Biochemist: The target is the preprotein translocase subunit SecB from Eubacteriales.

Target sequence: MKLDKKHYHSIQLKKIQLISLKSTYNESNEGLEGNVPLSISLKNAGEVTDRNKGVCYLQVNIGSENKESELFNVEIVYKGFCESSVDISEKDLKFYLEVQSIPMLWAYARESINNIIVKMGLPPIILPAVNINEIIGEIIREDKMKED

Starting antibody Fv, numbered sequentially along each chain: VH: DVQLQESGPSLVKPSQTLSLTCSVTGDSDGRFFPSWIRKFPGNRLEYMGYVISEDDTYYNPSLKSRISITRDTSKNQYYLDLNSVTTEDTATYYCANLAGGYWGQGTLVTVSA VL: DIVLTQSPATLSVTPGNSVSLSCRASQSVKNSLHWYQQKSHESPRLLIKAARFLESGIPSRFSGSGSGTDFTLSINSVETEDFGMYFCQQSDDDPRTFGGGTKLEIK

A model of the two together, with the target as the first chain:
Amino acid sequence: MKLDKKHYHSIQLKKIQLISLKSTYNESNEGLEGNVPLSISLKNAGEVTDRNKGVCYLQVNIGSENKESELFNVEIVYKGFCESSVDISEKDLKFYLEVQSIPMLWAYARESINNIIVKMGLPPIILPAVNINEIIGEIIREDKMKED
Amino acid sequence: DVQLQESGPSLVKPSQTLSLTCSVTGDSDGRFFPSWIRKFPGNRLEYMGYVISEDDTYYNPSLKSRISITRDTSKNQYYLDLNSVTTEDTATYYCANLAGGYWGQGTLVTVSA
Amino acid sequence: DIVLTQSPATLSVTPGNSVSLSCRASQSVKNSLHWYQQKSHESPRLLIKAARFLESGIPSRFSGSGSGTDFTLSINSVETEDFGMYFCQQSDDDPRTFGGGTKLEIK
């Protein structure tokens, strides 16, 4: 399928910035064998910055559920700059950026984390895809609870 | 770079209308969402109102029908009118973009007889 | 209106020490809480957006944490230019509101 402008969403990611990267490799925990479960957590936000413009943030933390035997830890933060080609209210834009911050930035975070892990001398890790419908559902449920 | 500057009178008498102008430079796309914020003598900050979309402006209910925010996009200027002022409206008035990254220098307006 | 309660009202610190400033919201604001600094005779300066994300040009000694109702601004190794007022501000609900501020002053 050839893409043209009718296939594009009105809100587009225009610029991506890596704003923070912290990583640690713990040599003292080398050789602690076994399938140590990974701990992956996300923190996200969407904020309107100007008329039809906003930013989204994604922080990803990955490490071990068992901190005493943790072999590595990575924290990465991406900031995405978004623009709408049509007029949109601040409230609607903020909601879109809030729900879309993860799907817009997650692939970039996954690639960066995988690259870092390989540089630590570890096998590549393919981070999971996220269920955007579940994320949207949680955001909507949280908003309704506030109204109650 | 985007720059904002407030201008208007520094002294207004009670019952009159306070009128301020926010001049915006460096916004070539005309996509600036204006807001007006004031700081009272006791260091309390208050959002007075802000543009939500092209056709929609939010006004703080505490100001009700006393406030009007208008604009002239051809001049890159935004206007605040606050009617029927009292001495309790004495404050430093700021214009800022909605996200809060750009603020004017502020202008002190004193309401007194 | 969402009330933001900042504590302490005044915080005295010797340069080089670290401090934490608290902001508590009357209801959840999720991550839509922002931190501003205002020095004497200056306009407010945005430090942290959305609870934890540092604005461009803000020194890394500043950090933010929390979500929901309880938020913290931390300043690691306070410098003399850090003295002034600090405000939290929420953008989750209209009207947007500010906290009452914390004054950071030299001990």
């Amino acid at each position: 399928m050839k893409l043209d402008k009718k296939h594009y969403h009105s809100i587009q990611l225009k610029k991506i910035q890596l704003i923070s990267l912290k990583s640690t490799y713990n040599e003292s925990n080398e050789g602690l064998e076994g399938n140590v479960p990974l701990s992956i957590s996300l923190k996200n936000a969407g904020e309107v910055t100007d008329r039809n413009k906003g930013v989204c943030y994604l922080q990803v933390n990955i490490g071990s559920e068992n901190k005493e035997s943790e072999l590595f830890n990575v924290e990465i933060v991406y900031k995405g700059f978004c623009e709408s080609s049509v007029d949109i209210s601040e409230k609607d834009l903020k909601f879109y950026l809030e729900v879309q911050s993860i799907p817009m930035l997650w692939a970039y975070a996954r690639e960066s984390i995988n690259n870092i892990i390989v540089k630590m001398g570890l096998p590549p890790i393919i981070l999971p895809a996220v269920n955007i419908n579940e994320i949207i559902g949680e955001i909507i449920r949280e908003d309704k609870m506030k109204e109650d | 770079d985007v720059q904002l500057q407030e201008s208007g009178p520094s002294l207004v008498k009670p019952s009159q209308t306070l009128s301020l102008t926010c001049s915006v430079t460096g916004d070539s796309d005309g996509r600036f969402f204006p807001s007006w914020i004031r700081k009272f003598p006791g260091n309390r900050l208050e959002y007075m109102g802000y543009v939500i979309s092209e056709d929609d402006t939010y006004y703080n209910p505490s100001l009700k029908s006393r406030i009007s925010i208008t604009r002239d996009t051809s001049k890159n200027q935004y206007y605040l009118d606050l009617n029927s002022v009292t001495t309790e409206d004495t404050a430093t008035y700021y214009c800022a973009n909605l996200a809060g990254g750009y603020w004017g220098q502020g202008t002190l307006v004193t309401v007194s007889a | 209106d969402i009330v933001l309660t900042q504590s302490p009202a005044t915080l005295s610190v010797t340069p080089g020490n670290s401090v934490s400033l608290s902001c508590r919201a009357s209801q959840s604001v999720k991550n839509s809480l922002h931190w501003y600094q205002q020095k004497s005779h200056e306009s407010p300066r945005l430090l942290i957006k959305a609870a934890r994300f540092l604005e461009s040009g803000i020194p890394s000694r500043f950090s933010g944490s929390g979500s929901g109702t309880d938020f913290t601004l931390s300043i690691n190794s306070v410098e003399t230019e850090d003295f002034g007022m600090y405000f939290c501000q929420q953008s989750d609900d209209d009207p947007r509101t500010f906290g009452g501020g914390t004054k950071l002053e030299i001990k």

Structural biologist: Every structure and outcome here is computed, not measured.

Biochemist: The first step is heavy Arg31Glu. How would you rate it for affinity?

Structural biologist: Negative, by prediction. It reverses a charge in CDR-H1, but neither design has a reliable placement on the target, so no contact explains the drop. The starting design remains the parent.

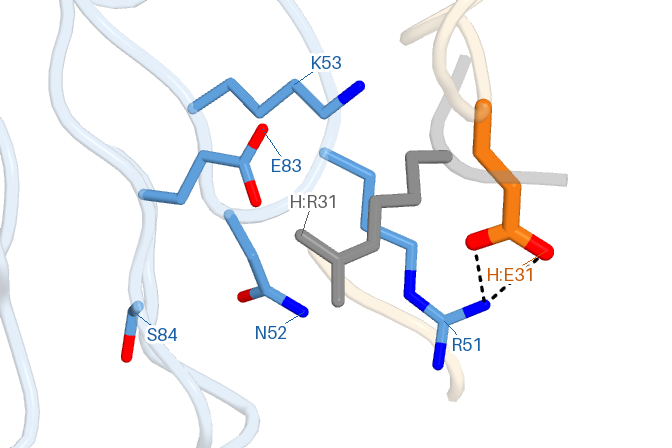
Heavy Arg31Glu with target Arg51, Lys53 and Glu83, showing the old side chain in gray, the new in orange and the target's residues in blue. The close-ups each come from a single predicted structure, whose polar contacts are dashed; the text follows the consensus of the predictions, so the two can differ.

Biochemist: Is the effect of heavy Arg31Gly/light Arg52His positive, negative or null?

Structural biologist: Predicted negative. The pair removes positive charge from CDR-H1 and CDR-L2. The docking stays uncertain, and I can't divide the blame.

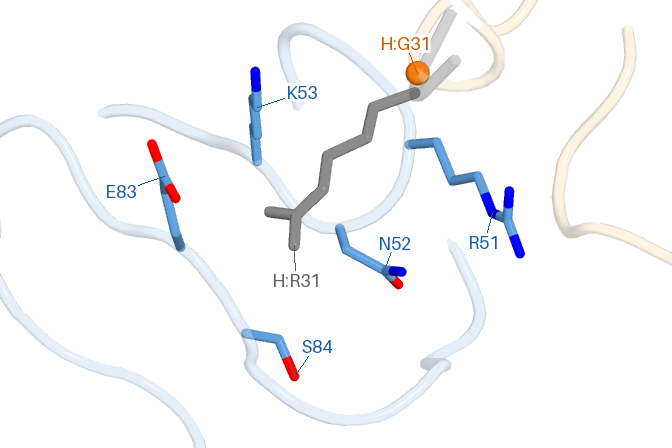
Heavy Arg31Gly with target Arg51, Asn52 and Glu83.

Biochemist: Is heavy Leu98Ser/light Arg96Pro predicted to be the better binder?

Structural biologist: No, worse. CDR-H3 loses a hydrophobic side chain and CDR-L3 trades a charge for a rigid ring, with no trustworthy interface to interpret.

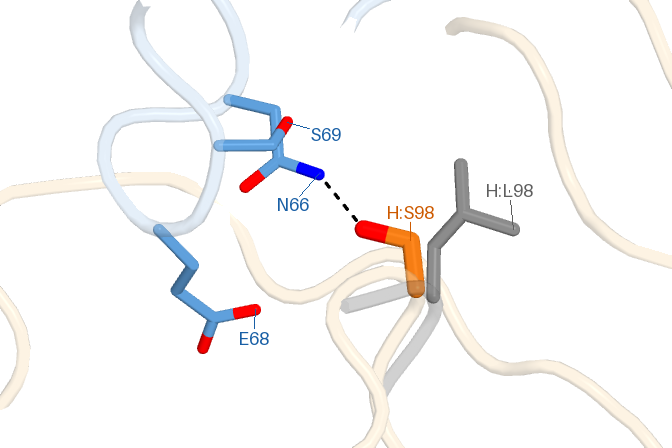
Heavy Leu98Ser with target Asn66, Glu68 and Ser69, the old binder overlaid on the new pose.

Biochemist: Could light Lys49Ala/Ser91Glu boost binding?

Structural biologist: No, it is expected to reduce it. Removing a framework lysine and adding a CDR-L3 glutamate makes the light chain more negative, but the placement remains too doubtful to say whether that matters.

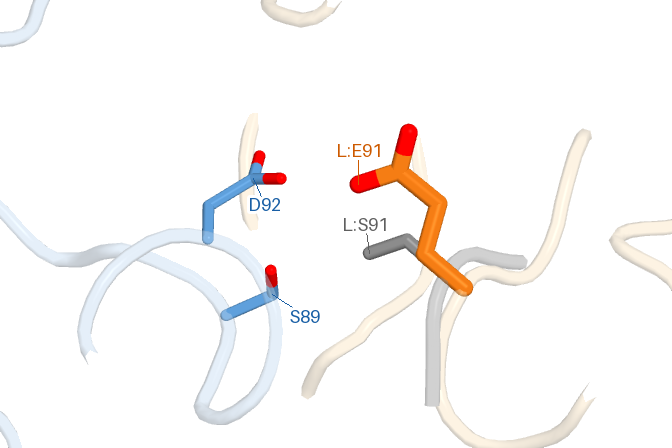
Light Ser91Glu with target Ser89 and Asp92, the old binder overlaid on the new pose.

Biochemist: How would you rate light Val29Ile/Phe53Trp?

Structural biologist: Negative, according to the prediction. These substitutions enlarge hydrophobic side chains in CDR-L1 and CDR-L2, and still no definite binding mode emerges.

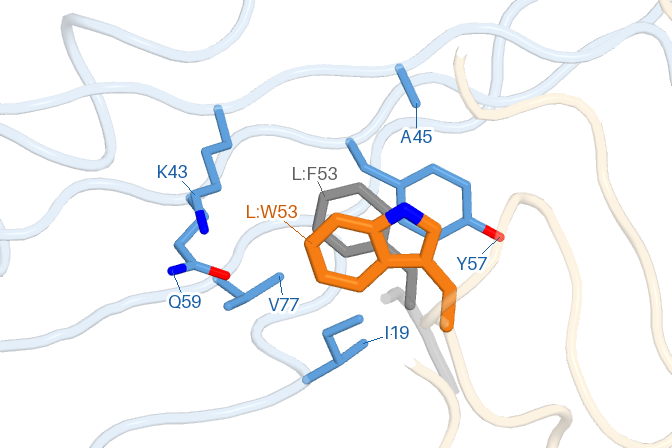
Light Phe53Trp with target Ala45, Tyr57, Gln59 and Val77.

Biochemist: What is the effect of heavy Glu54His/light Arg96Val?

Structural biologist: Predicted negative. An acid leaves CDR-H2 and a base leaves CDR-L3, again without dependable contacts to offer a reason. We keep the starting design.

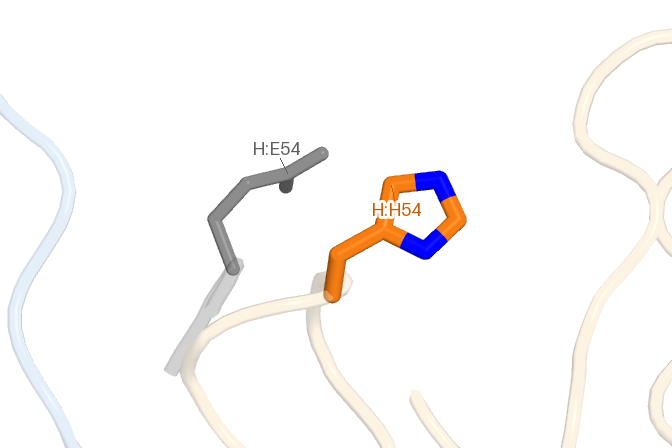
Heavy Glu54His, the old binder overlaid on the new pose, with no target residue close enough to draw.

Biochemist: Is heavy Ala99Gly predicted to bind better?

Structural biologist: Yes, far better. The antibody now takes a definite position, and heavy Gly99 in CDR-H3 makes a backbone-to-backbone hydrogen bond with target Thr49, on a strand. Glycine has no methyl group and tolerates backbone angles that alanine disfavors, so I infer that it lets the loop get close enough to pair with the strand. This becomes the parent.

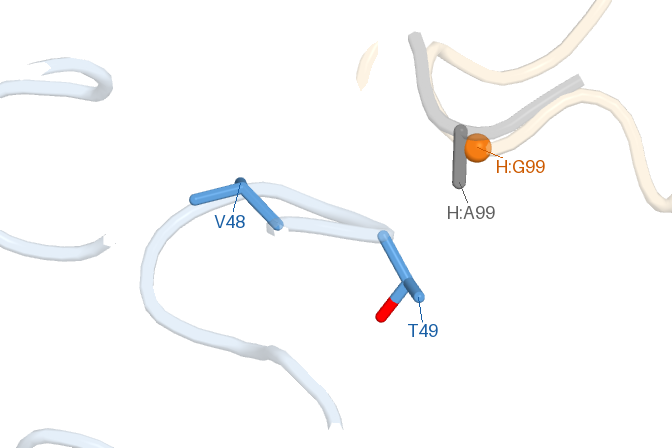
Heavy Ala99Gly with target Val48 and Thr49.

Biochemist: Could heavy Leu98Arg, next door, strengthen binding?

Structural biologist: No, predicted binding falls sharply. The leucine only grazes target Val48, Thr49 and Glu90. Arginine lies against Glu90 and forms a salt bridge with it, which looks attractive, so the contacts don't explain the loss. Perhaps confining a charged group beside the strand costs more in lost hydration than the bridge repays.

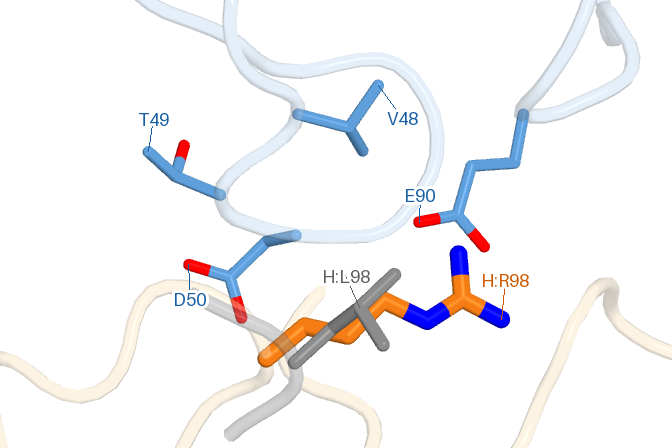
Heavy Leu98Arg with target Val48, Thr49 and Glu90.

Biochemist: How would you rate light Ser32Asn?

Structural biologist: Strongly negative, as modelled. This CDR-L1 serine hydrogen bonds to target Glu47 on the strand and Lys94 on a helix. With asparagine, the whole placement becomes unreliable. A small hydroxyl can both donate and accept hydrogen bonds; an amide can too, but is probably too bulky for this spot.

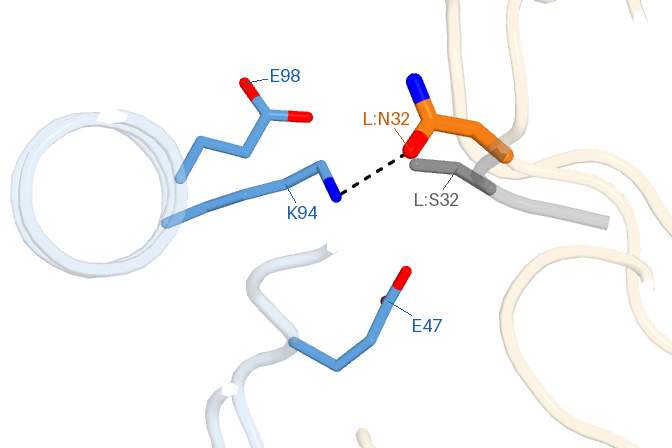
Light Ser32Asn with target Glu47, Lys94 and Glu98.

Biochemist: Is heavy Phe33Tyr/light Asn31Tyr positive, negative or null?

Structural biologist: Predicted positive. In CDR-H1, heavy Phe33 already rests against target Arg51, a loop residue, and tyrosine keeps that contact while adding a hydrogen bond to it. In CDR-L1, light Asn31 only brushes target Asn44 and Glu47, whereas tyrosine lies against Ala45 and Glu98 and hydrogen bonds to Glu98 and the Gly46 backbone. Heavy Phe32 also gains contact with target Asp50.

A ring carrying a hydroxyl plausibly suits both polar sites, though I can't apportion the credit. Both tyrosines go into the parent.

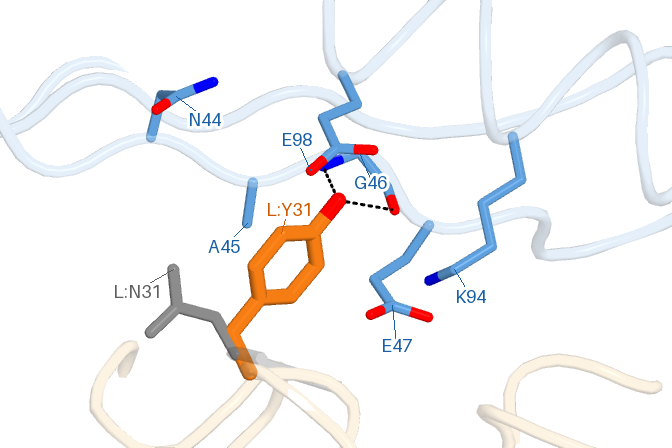
Light Asn31Tyr with target Ala45, Gly46 and Glu98.

Biochemist: Is heavy Ile52Phe predicted to be the better binder?

Structural biologist: No, about the same. This CDR-H2 isoleucine has no consistent partner, while phenylalanine reaches target Glu90. Heavy Arg31 gains a salt bridge to target Glu83, but light Ser28 loses a backbone hydrogen bond to target Lys146. Gains and losses may cancel, and the parent keeps isoleucine.

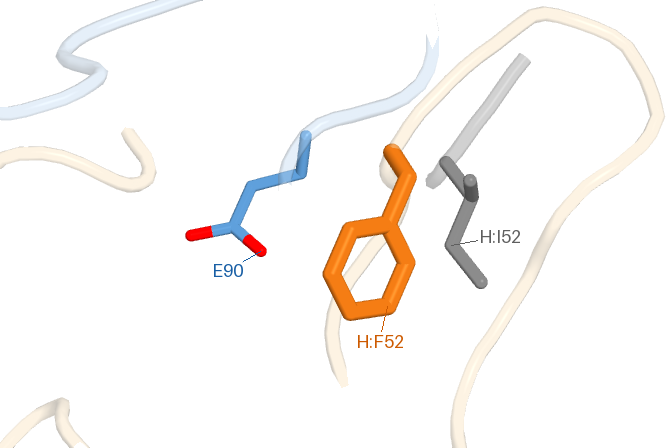
Heavy Ile52Phe with target Glu90.

Biochemist: Could heavy Asn97Tyr/light Ser32Arg improve binding?

Structural biologist: No, it is expected to weaken it greatly. In the parent, heavy Asn97 in CDR-H3 hydrogen bonds to the target's Thr49 backbone, and light Ser32 links target Glu47 and Lys94. With both enlarged, no credible docking remains. Crowding at these compact polar sites is a reasonable guess, but either substitution could be responsible.

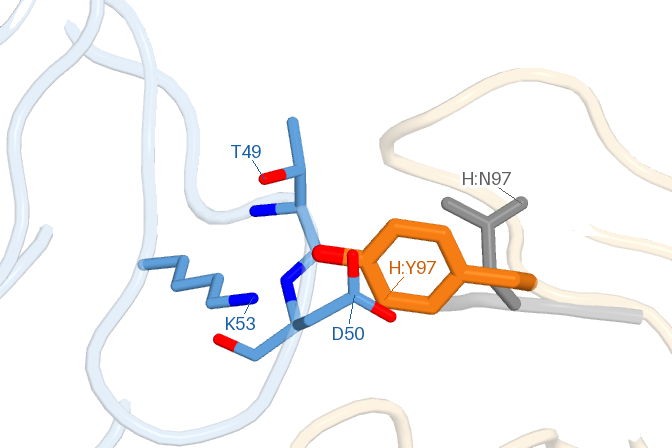
Heavy Asn97Tyr with target Thr49, Asp50 and Lys53, the variant overlaid on the earlier design's pose.

Biochemist: How would you rate heavy Ile52Phe/light Arg96Lys?

Structural biologist: Strongly negative in the prediction. The phenylalanine now leans on target Arg51, and lysine in CDR-L3 preserves the arginine's salt bridge to target Glu90. Heavy Asp56 gains a bridge to target Arg51 and light Ser28 a hydrogen bond to target Glu142. However, heavy Gly99 loses its backbone bond to target Thr49, light Tyr31 loses target Ala45 and Gly46, and light Lys30 comes near the like charge of target Lys146.

Since heavy Ile52Phe alone is neutral, suspicion falls on the lysine, at least in this combination. Arginine's broad guanidinium group may hold a geometry that keeps the binder seated on the strand.

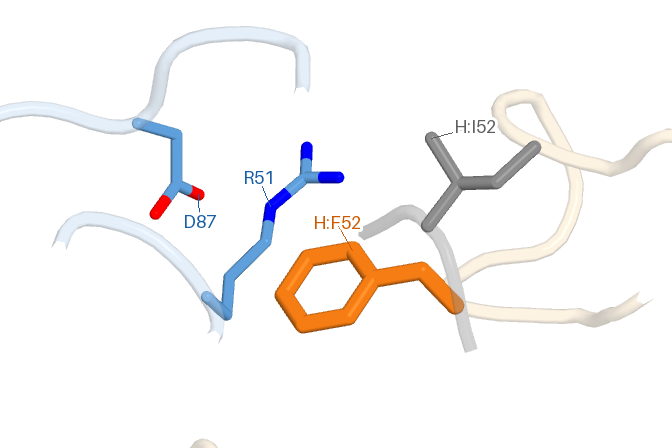
Heavy Ile52Phe with target Arg51 and Asp87.

Biochemist: What is the effect of heavy Tyr50Leu/light Arg96Ser?

Structural biologist: Predicted negative. Heavy Tyr50 in CDR-H2 only skims target Glu90, while light Arg96 forms a salt bridge with it. Neither replacement holds a lasting contact, although heavy Leu98 now settles against Glu90. Losing the bridge is a plausible cost, but the two substitutions aren't separated. The parent stays.

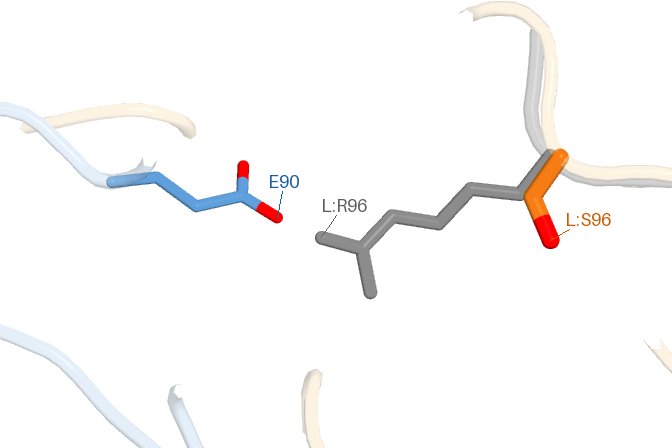
Light Arg96Ser with target Glu90.

Biochemist: Is heavy Ile52Phe/Leu98Phe predicted to bind better?

Structural biologist: Yes, better. In this parent, heavy Leu98 has a backbone hydrogen bond to target Thr49; phenylalanine instead lays its ring against Val48, Thr49 and Glu90. Heavy Phe52, replacing the unengaged isoleucine, contacts target Asp50, Arg51 and Glu90, with a backbone hydrogen bond to Arg51. Heavy Tyr33 gains a backbone hydrogen bond to target Asp50, while heavy Phe32 loses contact there.

Heavy Ile52Phe alone changes little, so the gain appears to need Phe98, perhaps with the rings cooperating. Uncharged bulk seems to fill that space in a way arginine cannot. Both are carried forward.

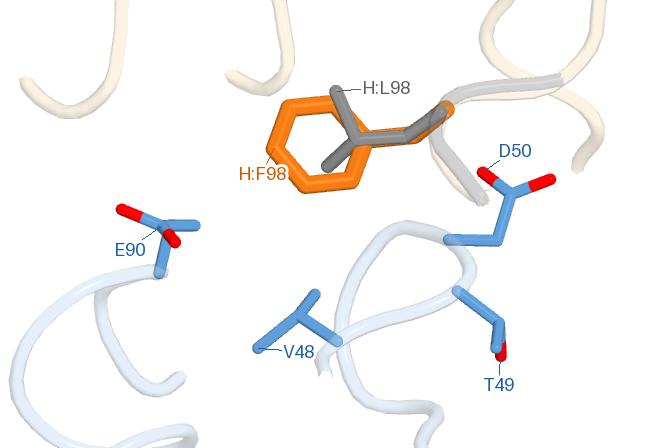
Heavy Leu98Phe with target Val48, Thr49, Asp50 and Glu90.

Biochemist: Could light Ser32Lys boost binding?

Structural biologist: No, the prediction is much weaker binding. The serine's hydrogen bonds to target Glu47 and Lys94 give way to a positive charge close to Lys94. Heavy Tyr33 and Phe52 lose their backbone hydrogen bonds, and light Phe53 loses target Gln59. Heavy Asn97 gains a hydrogen bond to target Asp50, but heavy Asp29 approaches the like-charged target Glu83.

Repulsion may contribute, yet neutral asparagine also fares badly here, so size is the likelier common cause. Serine stays.

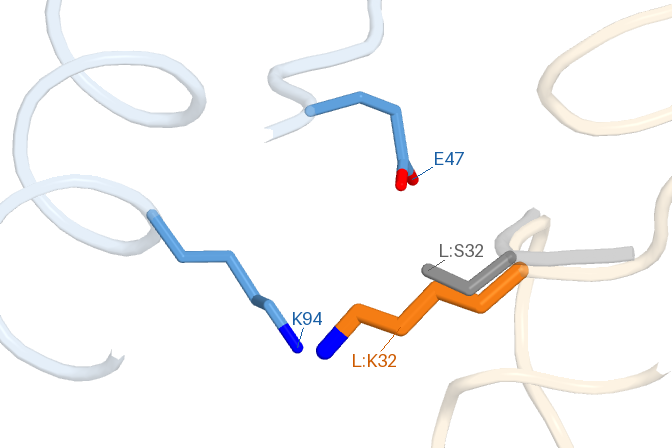
Light Ser32Lys with target Glu47 and Lys94.

Biochemist: How would you rate light Lys30Asp/Asp92Glu?

Structural biologist: Negative, by prediction. Light Lys30 in CDR-L1 forms salt bridges with target Glu98, Glu142 and Asp143, all on helices, and lies against Glu142 and Lys146. Aspartate pairs with Lys146 but sits near the like charges of Glu98 and Glu142. In CDR-L3, light Glu92 keeps the aspartate's bridge to target Lys146.

Farther off, heavy Arg31 gains hydrogen bonds to the target backbone at Arg51 and Asn52, but heavy Phe52 and Phe98 lose some of their contacts, and heavy Asp29 nears target Glu83. Charge reversal against an acidic patch is the likelier culprit, though it isn't tested alone.

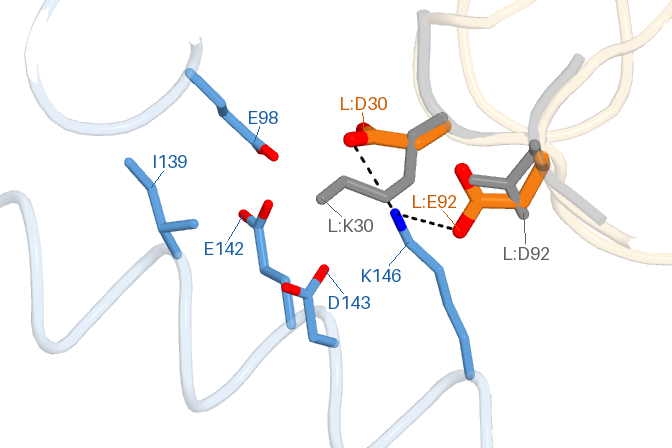
Light Lys30Asp/Asp92Glu with target Glu98, Glu142, Asp143 and Lys146.

Biochemist: Which design comes out best overall?

Structural biologist: The one carrying heavy Phe33Tyr/Ile52Phe/Leu98Phe/Ala99Gly and light Asn31Tyr. It is predicted to bind far better than the start, with a confidently modelled interface.

Final sequences: VH: DVQLQESGPSLVKPSQTLSLTCSVTGDSDGRFYPSWIRKFPGNRLEYMGYVFSEDDTYYNPSLKSRISITRDTSKNQYYLDLNSVTTEDTATYYCANFGGGYWGQGTLVTVSA VL: DIVLTQSPATLSVTPGNSVSLSCRASQSVKYSLHWYQQKSHESPRLLIKAARFLESGIPSRFSGSGSGTDFTLSINSVETEDFGMYFCQQSDDDPRTFGGGTKLEIK

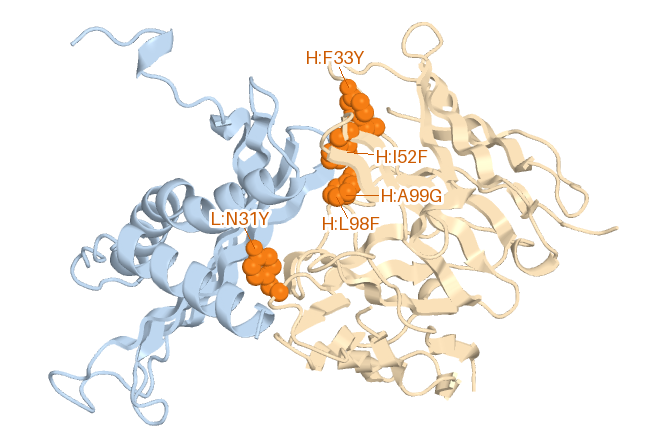
The whole final complex, with the target pale blue, the binder pale orange and the side chains that differ from the start as orange spheres.

Biochemist: What does this target want from a binder?

Structural biologist: The predictions favor a close approach to the target strand around Thr49. Heavy Gly99 pairs with its backbone, supported by heavy Asn97, while light Ser32 provides a small hydroxyl between target Glu47 and Lys94.

Around that core they favor aromatic rings: heavy Phe98 and Phe52 together over target Val48 to Arg51 and Glu90, heavy Tyr33 at target Arg51, and light Tyr31 reaching target Gly46 and Glu98. Light Phe53 covers target Ala45, Tyr57, Gln59 and Val77, though its contribution isn't isolated.

They also favor keeping the charge pairs: light Arg96 with target Glu90, light Lys30 with the acidic patch of target Glu98, Glu142 and Asp143, and an acid at light 92 with target Lys146.

They argue against enlarging light Ser32 or putting arginine at heavy 98. Less certainly, because these substitutions come in pairs, they disfavor bulk at heavy 97, an acid at light 30 and replacing light Arg96, even with lysine. A new salt bridge alone doesn't ensure a predicted gain; the favored designs keep the close fit along the strand.